# Reading a nanobody interface with a DUF3168 protein

The target, a DUF3168 domain-containing protein: MSDEQGIRAVADALYTMAERVMDAPTTLEIVPTAPAELPAAMVQMLPGDPVRKRYKNGDWVGVQRWALYLRVAVRDTEQRVGAVEVLQEATDRIEDAVPDLPAGCEFRGTAADGTPTMRDAAEDYETWQVTFSTEFKRTRERR

The starting nanobody: QVQLQESGGGLVQAGGSLRLSCAASGNVETLLGLGWYRQAPGKEREFVAAIYGRGTTLYADSVKGRFTISRDNAKNTVYLQMNSLKPEDTAVYYCASAFGKYWGQGTQVTVSS

Structure prediction before any mutation:
């Protein structure tokens, strides 16, 4: 598995872990805006070079930054008040969870980059977010 | 992978009390919160109360002061204590996970004059 294929498989594993944790319908990179389709969650891989350190044997340590968004309808008071509560609990569970990373990737941990914050707001919806860093070691394939 | 089962509905006179239960089974450790919604005939489903994993509770204005949500984590059960019931509280009451991933089948509450 190439490093590029491995990074994509890490993203899929992180999405699967987040989807398991969330109470709302959860998608990868697509989030609805219509109030009837809310509340909804989304997982997004954040841009940047994941490589933090390379070893002489070709192994490397990676950090994948990613976000969990929760979009809620403005007219639904329960959704709005509950968004921070749900994201705080989801954060605790994500930091304790072990994703099913692909072969050649050794999980090292996931940490939130802070508490939930509002990402955006529109007339009909609000979007709340928490960002995470997931560290893993990728082992070069050996013959 | 979570099943929710309501119980405790029934017929009660106005001013009376009723306690609903919602038992969760399956992968209950994944729940981030549980709540109650209700739907009267011909009306849209409306929020009643919720309790979240951190213990915070939330109530609709129409039930605040009359209804109390609580939980027993040992039994994976959430309760809705409904006091000072009014005919307008008549509805099917649904238990649901915080943002609607899982729903119960509903229990009828009827409040007579």
């Amino acid at each position: 598995m190439s490093d590029e294929q491995g990074i994509r498989a890490v993203a899929d594993a992180l999405y699967t872990m987040a989807e398991r944790v969330m109470d709302a319908p959860t998608t990868l990179e697509i989030v609805p805006t219509a109030p009837a389709e809310l509340p909804a969650a989304m997982v997004q891989m954040l841009p940047g070079d994941p490589v933090r350190k390379r070893y002489k044997n070709g192994d490397w340590v990676g950090v994948q930054r990613w976000a969990l968004y929760l979009r809620v309808a403005v007219r639904d008071t329960e959704q709005r008040v509950g968004a921070v509560e749900v994201l705080q609990e989801a954060t605790d569970r994500i930091e304790d969870a072990v994703p099913d990373l692909p072969a050649g990737c050794e999980f090292r941990g996931t940490a939130a980059d802070g508490t939930p914050t509002m990402r955006d707001a529109a007339e009909d919806y609000e979007t709340w977010q928490v960002t995470f860093s997931t560290e893993f070691k990728r082992t070069r394939e050996r013959r | 992978q979570v099943q929710l089962q309501e119980s405790g509905g029934g017929l009660v006179q106005a001013g009376g009390s009723l306690r609903l239960s919602c038992a969760a089974s399956g992968n209950v450790e994944t729940l981030l919160g549980l709540g109650w919604y209700r739907q009267a005939p011909g009306k849209e489903r409306e929020f009643v109360a919720a309790i979240y994993g951190r213990g915070t509770t939330l109530y609709a204005d129409s039930v605040k002061g009359r209804f109390t949500i609580s939980r027993d984590n040992a039994k994976n059960t959430v309760y809705l204590q409904m006091n000072s019931l009014k005919p307008e509280d008549t509805a099917v009451y649904y238990c649901a996970s915080a943002f609607g991933k899982y729903w119960g089948q509903g229990t009828q509450v009827t409040v007579s004059s």

The site combines nonpolar patches with charged, largely acidic surroundings. Binder L32 lies among the target's helical residues M22, V86 and A90, while binder F99 rests against target P39, L70 and A83. The backbone of the binder's CDR1 loop hydrogen-bonds to target R93.

Numbering is sequential along each chain, not by an antibody scheme. Every swap is made in the reference, the best binder so far. All structures and outcomes are computed predictions, with no experimental measurement behind them.

## The nonpolar contacts and their neighbors

Assuming the L32F and F99D design were built, would it beat the reference at binding?

Result: Probably not; it is predicted to fall short. L32 and F99 both touch target V86 in the reference, and the new design has no reliable pose. Extra bulk at 32 or a charge in the nonpolar patch at 99 could be responsible.

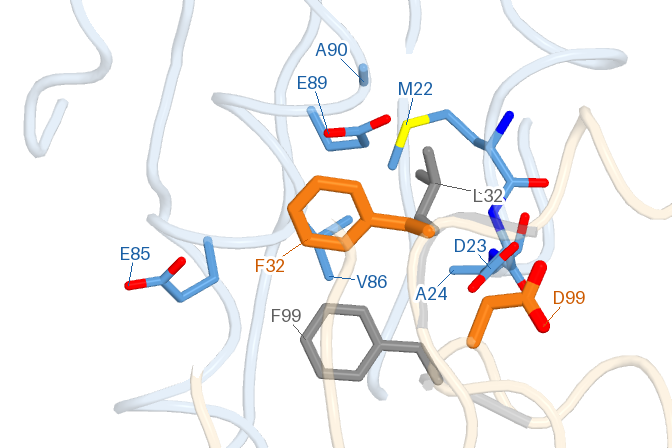
L32F and F99D overlaid on the earlier pose, with old side chains gray, new ones orange and target residues, including M22, D23 and V86, blue. Here and below, any dashes link polar atoms that lie close in one sampled model; a bond that most other predictions lack is treated as absent in the text.

Is the version with L31T and G33R a better binder?

Result: No, it is modelled as poorer. L31's backbone bonds to target R93, and G33 grazes target D23. Arginine might seem a partner for that acid, but no dependable pose emerges, perhaps for lack of room.

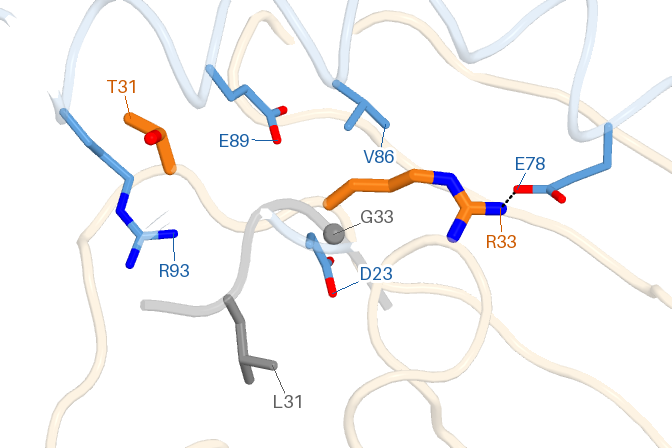
G33R and L31T near target D23, E89 and R93.

Do L32N and L58F weaken or strengthen the grip?

Result: They weaken the predicted grip. L32 nestles against target V21, M22 and V86, and L58 against target E78 and V81. The new placement is uncertain, though polar asparagine plausibly suits leucine's greasy surroundings poorly.

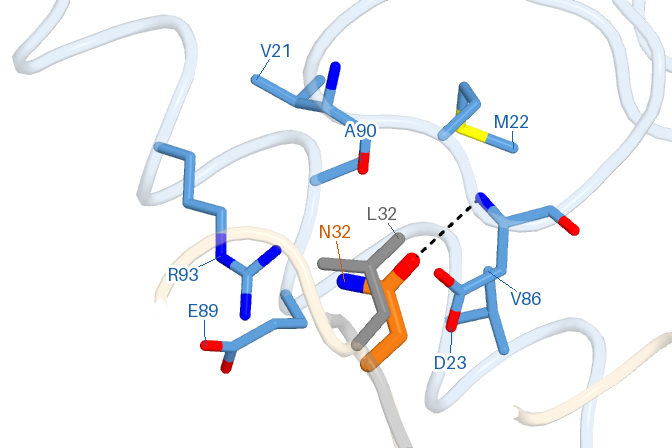
L32N among target V21, M22, V86 and A90.

If S97H and F99A were made, would you call the binder stronger or weaker?

Result: Weaker, by prediction. S97 only brushes target D23, whereas F99 covers target P39, L70 and V86. With no trustworthy pose, losing the ring is the natural suspect, but histidine may contribute.

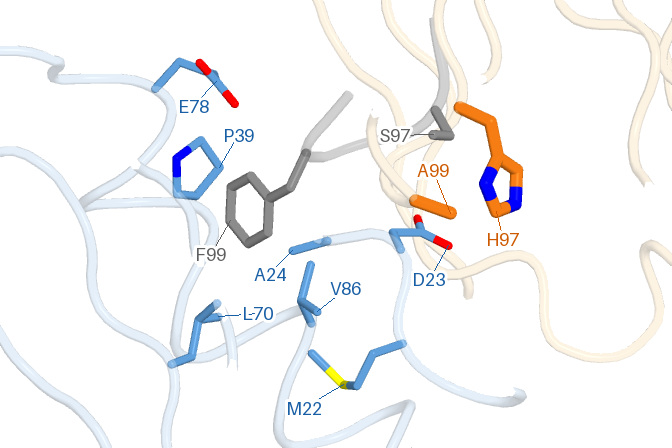
F99A and S97H overlaid on the earlier pose, near target D23, P39 and L70.

## The loops along the target's helices

Would a design carrying Y52E and T56S outdo the reference?

Result: Probably not; it is expected to bind less well. Y52 lies against target G82, E85 and V86, and T56 hydrogen-bonds to that same E85. The new contacts are unresolved, but the introduced glutamate may be repelled there.

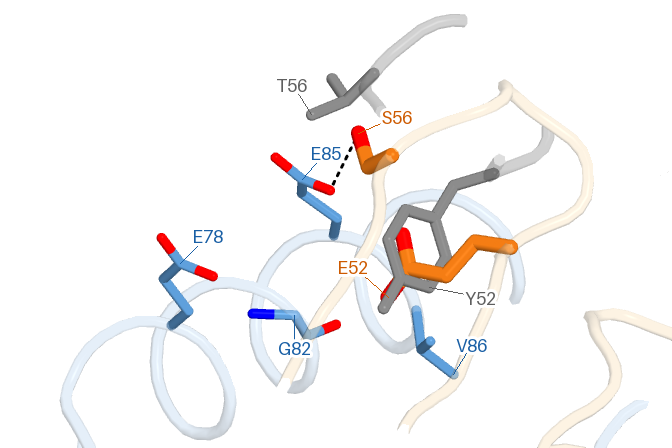
Y52E and T56S beside target G82, E85 and V86.

Do T30Q and K101R make a better binder?

Result: No, the predictions are on par, and the reference stays. Q30 loses threonine's backbone bond to target R93. R101 keeps lysine's contact with target D23 and its bond to the target backbone at M22, but not at E19. Those lost bonds appear dispensable here.

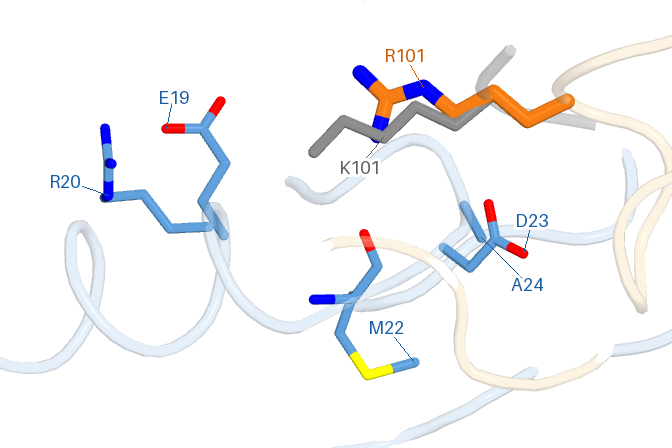
K101R beside target E19, M22 and D23.

Do L31M and G33K loosen or tighten the hold?

Result: They loosen the modelled hold. Neither L31's backbone bond to target R93 nor G33's light touch on target D23 can be traced in the uncertain new pose. A second long, positive residue at 33 suggests crowding, though position 31 changes both times.

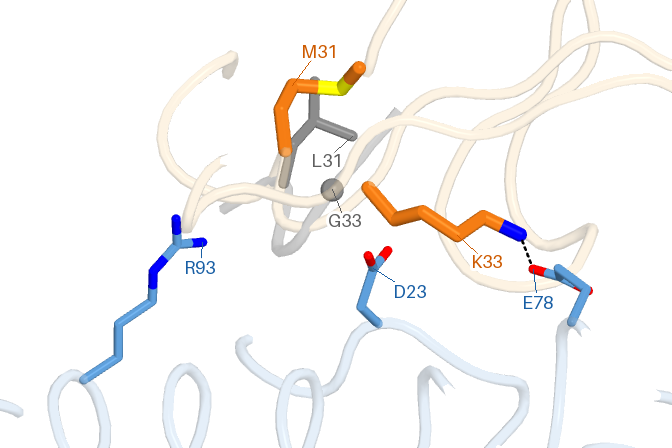
L31M and G33K with target D23, E78 and R93.

With L31V and Y52R, is the binder stronger or weaker?

Result: Weaker, as computed. In the reference, L31 bonds to target R93 and Y52 covers target G82 and V86. No credible pose follows; arginine may replace the ring's packing poorly, even with acidic target E85 nearby.

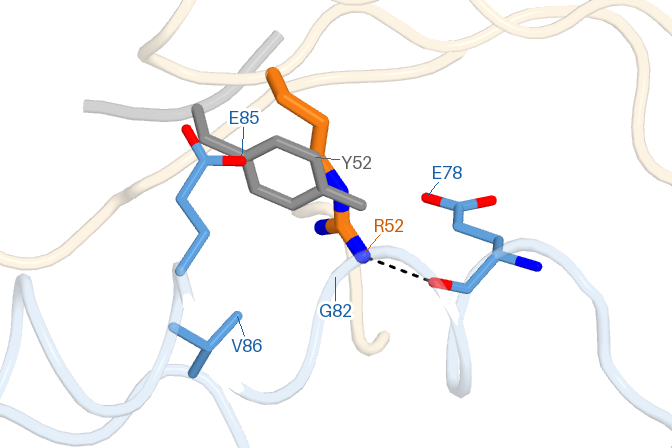
Y52R near target G82, E85 and V86.

Assuming L32Y and F99W were built in, would the design beat the reference?

Result: Probably not; its predicted binding falls short. Both swaps enlarge side chains that meet target V86, and the binder finds no convincing placement. Enlarging both may overfill this arrangement.

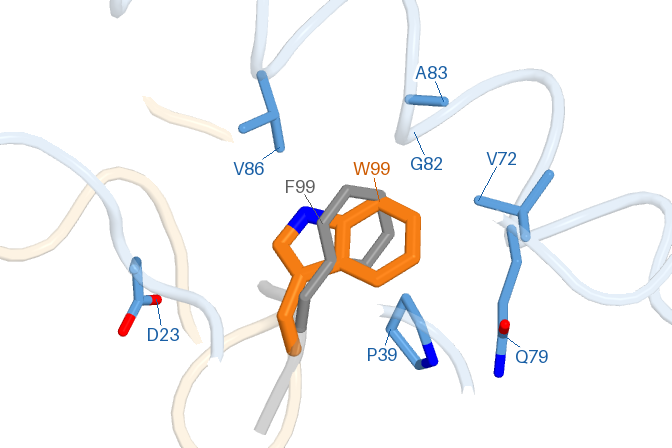
F99W among target P39, V72, A83 and V86.

Is the T30F and R54A version the better binder?

Result: No, it is predicted to be poorer. T30's backbone bonds to target R93, while R54 touches target Q88 and forms a salt bridge with target D92. The new pose is doubtful, but alanine cannot make that bridge, a plausible cost.

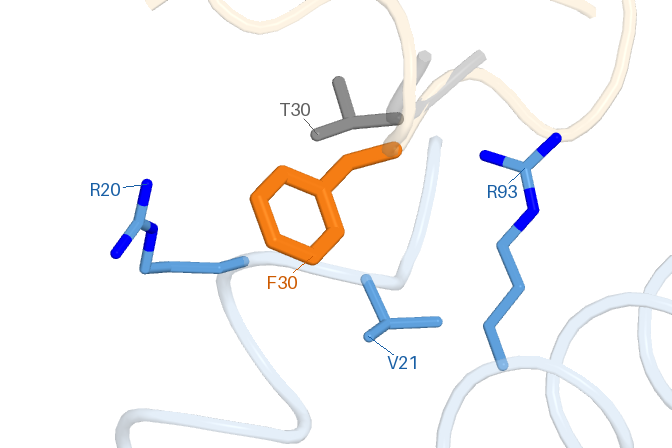
T30F near target R20, V21 and R93.

Would L31P and F99R weaken or strengthen the grip?

Result: They are expected to weaken it. Proline restricts the backbone that bonds to target R93, and arginine brings charge where F99 meets target P39 and L70. Either could explain why no settled pose appears.

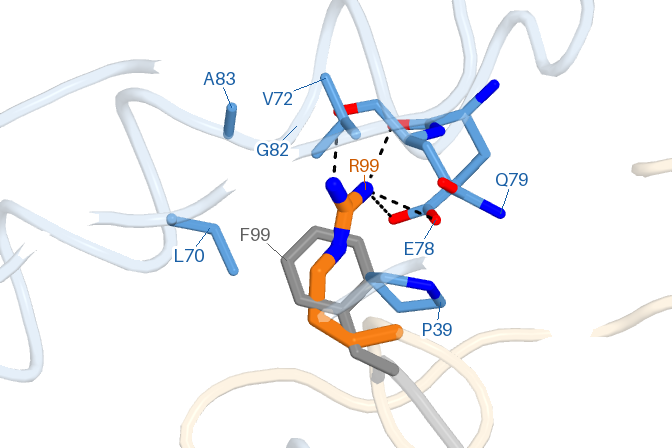
F99R among target P39, L70 and V72.

## Around target E89 and R93

If T30S and G53R were made, would you expect a stronger or weaker binder?

Result: Stronger, by prediction, and this becomes the reference. S30 preserves the backbone bond to target R93. R53 leans on target E89, which glycine hardly reaches, although it also approaches the like charge of target R93.

Elsewhere, binder G33 and Y37 gain hydrogen bonds to target D23 and Q79, and binder E44 pairs with target R75, while binder L32 leaves target A90. Neither swap can claim the gain alone.

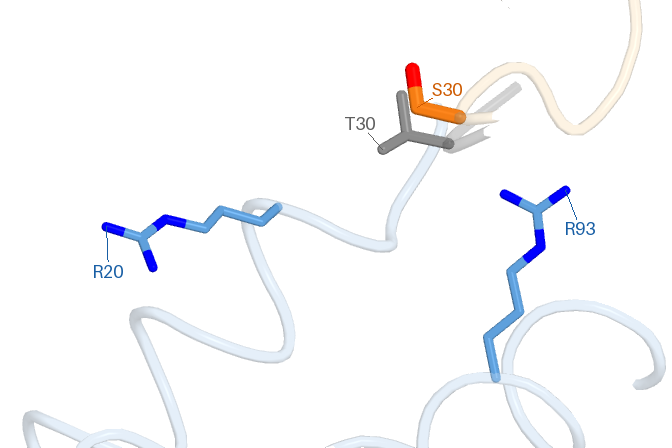
T30S with target R20 and R93.

Would adding E29D and R53E beat this new reference?

Result: Most likely, yes, by a large predicted margin, and both swaps carry forward. D29 loses glutamate's backbone bond to target R93 and has no lasting contact. E53 only skims target E89 and R93.

The pose shifts: binder E46 and F47 reach target A36, with F47 bonding backbone to backbone, while binder L32 loses its packing against target D23 and V86. Relieving repulsion from target R93 may help, but the swapped residues' own contacts do not explain so large a gain.

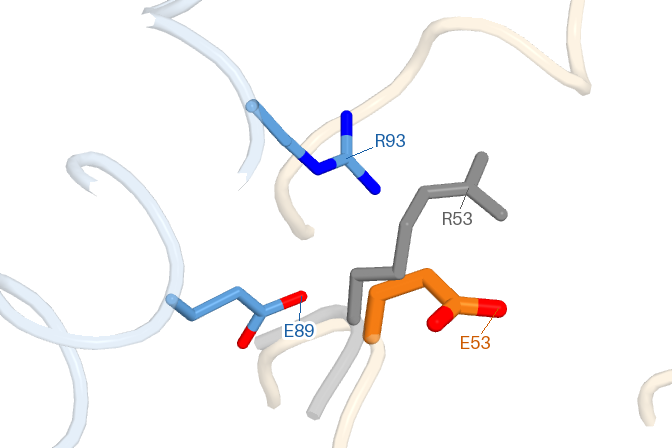
R53E near target E89 and R93, with the old binder overlaid on the new pose.

## Acidic edges and nonpolar patches

Is the version with Y59R and Y102N a better binder?

Result: No, it is computed to be poorer. R59 trades tyrosine's backbone bond to target Q79 for one to target E78, adding a salt bridge. N102 hydrogen-bonds to target D23, which tyrosine only grazes. However, binder K64 loses its own bridge to target E78, and binder S97 its bond to target D23. The new contacts may simply displace useful ones.

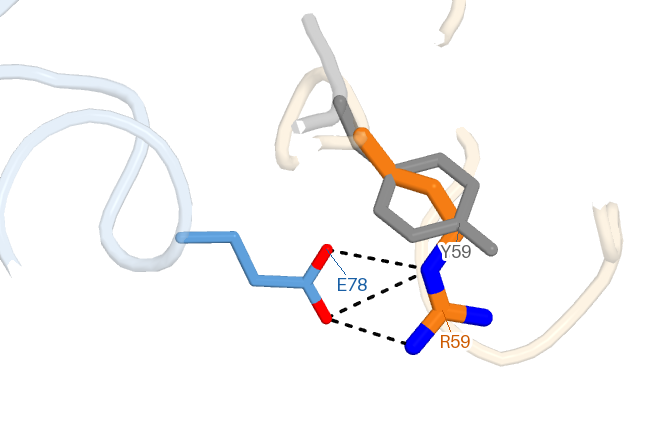
Y59R beside target E78.

Do L32E and F99W strengthen or weaken the hold?

Result: They greatly weaken the predicted hold. L32 touches target M22, E89 and R93, but E32 keeps no stable contact. In a different pose, W99 retains target P39 and L70 while exchanging target M22, A24, A40 and A41 for a surface including A83 and V86. An acid near target E89 may be the trouble, though tryptophan is not cleared.

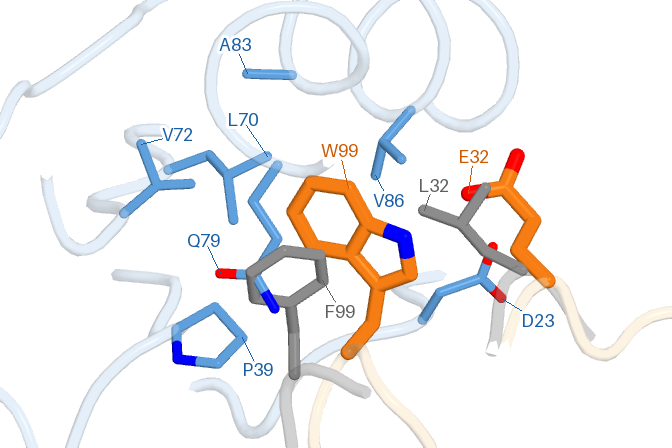
F99W and L32E near target D23, P39 and V86, with the old binder overlaid on the new pose.

With Y52F and L58F, would you call the binder stronger or weaker?

Result: Stronger, as modelled, and it becomes the reference. F52 sheds a hydroxyl and stays against target V86. F58 keeps leucine's contacts with target P39 and G82 and extends to V72 and V86, plausibly filling that nonpolar patch better. L58F also appears in the earlier, poorer design with L32N, so the accompanying swap or the pose seems to matter.

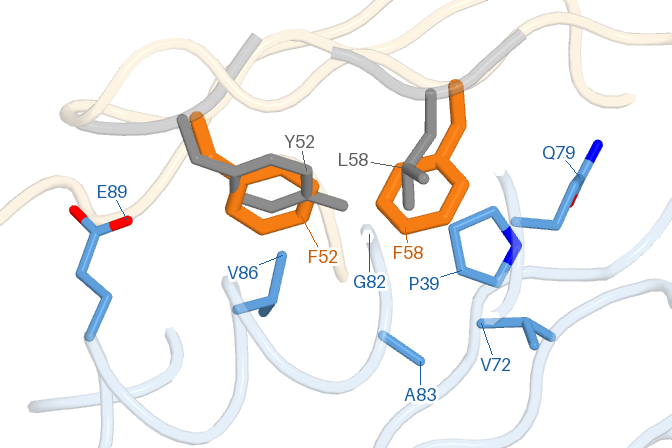
L58F and Y52F among target P39, V72, G82 and V86.

## CDR1 and CDR2 against the helix

Assuming the L31I and E53D design were built, would it beat the reference?

Result: Probably not; they are predicted to be even, so neither swap is kept. I31 loses leucine's backbone bond to target R93. D53 turns a glancing contact with that arginine into a salt bridge, but sits near negative target E89. The effects may cancel.

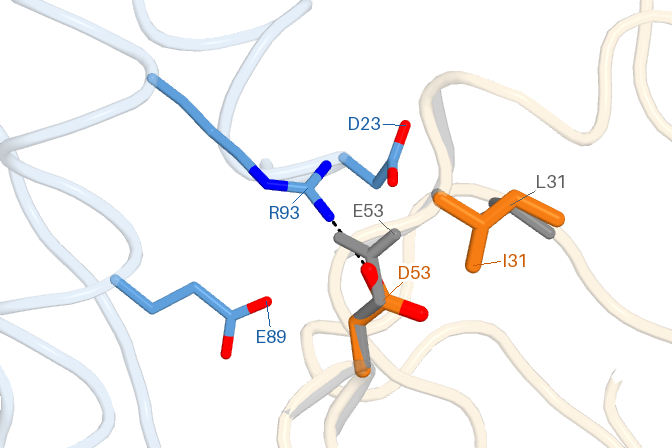
E53D and L31I with target D23, E89 and R93.

Is the L32Y and T56V version a better binder?

Result: No, it is predicted to be poorer. Y32 keeps leucine's contacts and adds packing and hydrogen bonds at target V86 and A90. V56 still touches target G82 and V86 but lacks threonine's bond to target E85. Binder R54 and K101 also lose backbone bonds to target E89 and D23, and these losses may outweigh the additions.

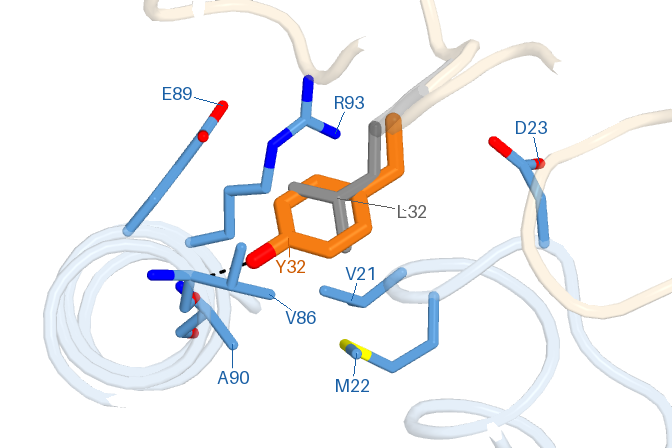
L32Y among target M22, V86, A90 and R93.

## What this target wants

The best design carries E29D, T30S, Y52F, G53E and L58F. It has a confidently modelled interface and is predicted to bind far better than the start.

Its sequence: QVQLQESGGGLVQAGGSLRLSCAASGNVDSLLGLGWYRQAPGKEREFVAAIFERGTTFYADSVKGRFTISRDNAKNTVYLQMNSLKPEDTAVYYCASAFGKYWGQGTQVTVSS

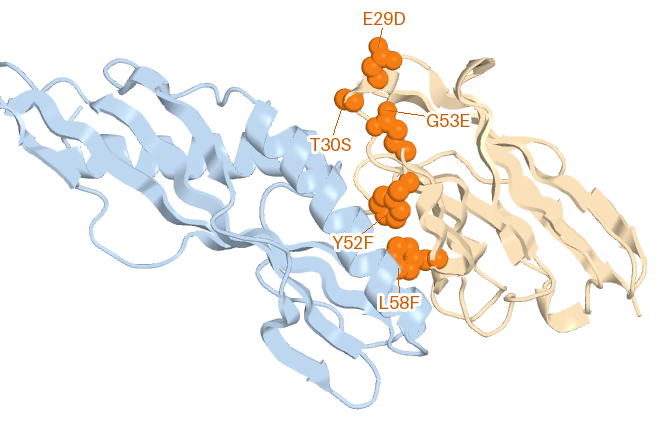
The final complex, with the target pale blue, the binder pale orange and side chains that differ from the start as orange spheres.

The predictions favor a well-fitted nonpolar center: leucine at binder 32 against target M22, phenylalanine at 99 against target P39, A41 and L70, and phenylalanines at 52 and 58 around target V86.

Around that center, they favor complementary polar groups. Binder T56 offers a hydroxyl to target E85, and salt bridges join binder R54 to target D92, binder D61 to target R75, binder K64 to target D76 and E78, and binder K101 to target E19. Backbone bonds link binder S30 and L31 to target R93, and binder F47 to target A36. Either acid appears acceptable at binder 53.

They disfavor designs with charged or larger residues at binder 32 or 99, alanine at 99, charge at 52, or long positive side chains at 33. Because every swap comes with a partner, these preferences remain inferences. Above all, the predictions favor weighing each new contact against the ones it displaces.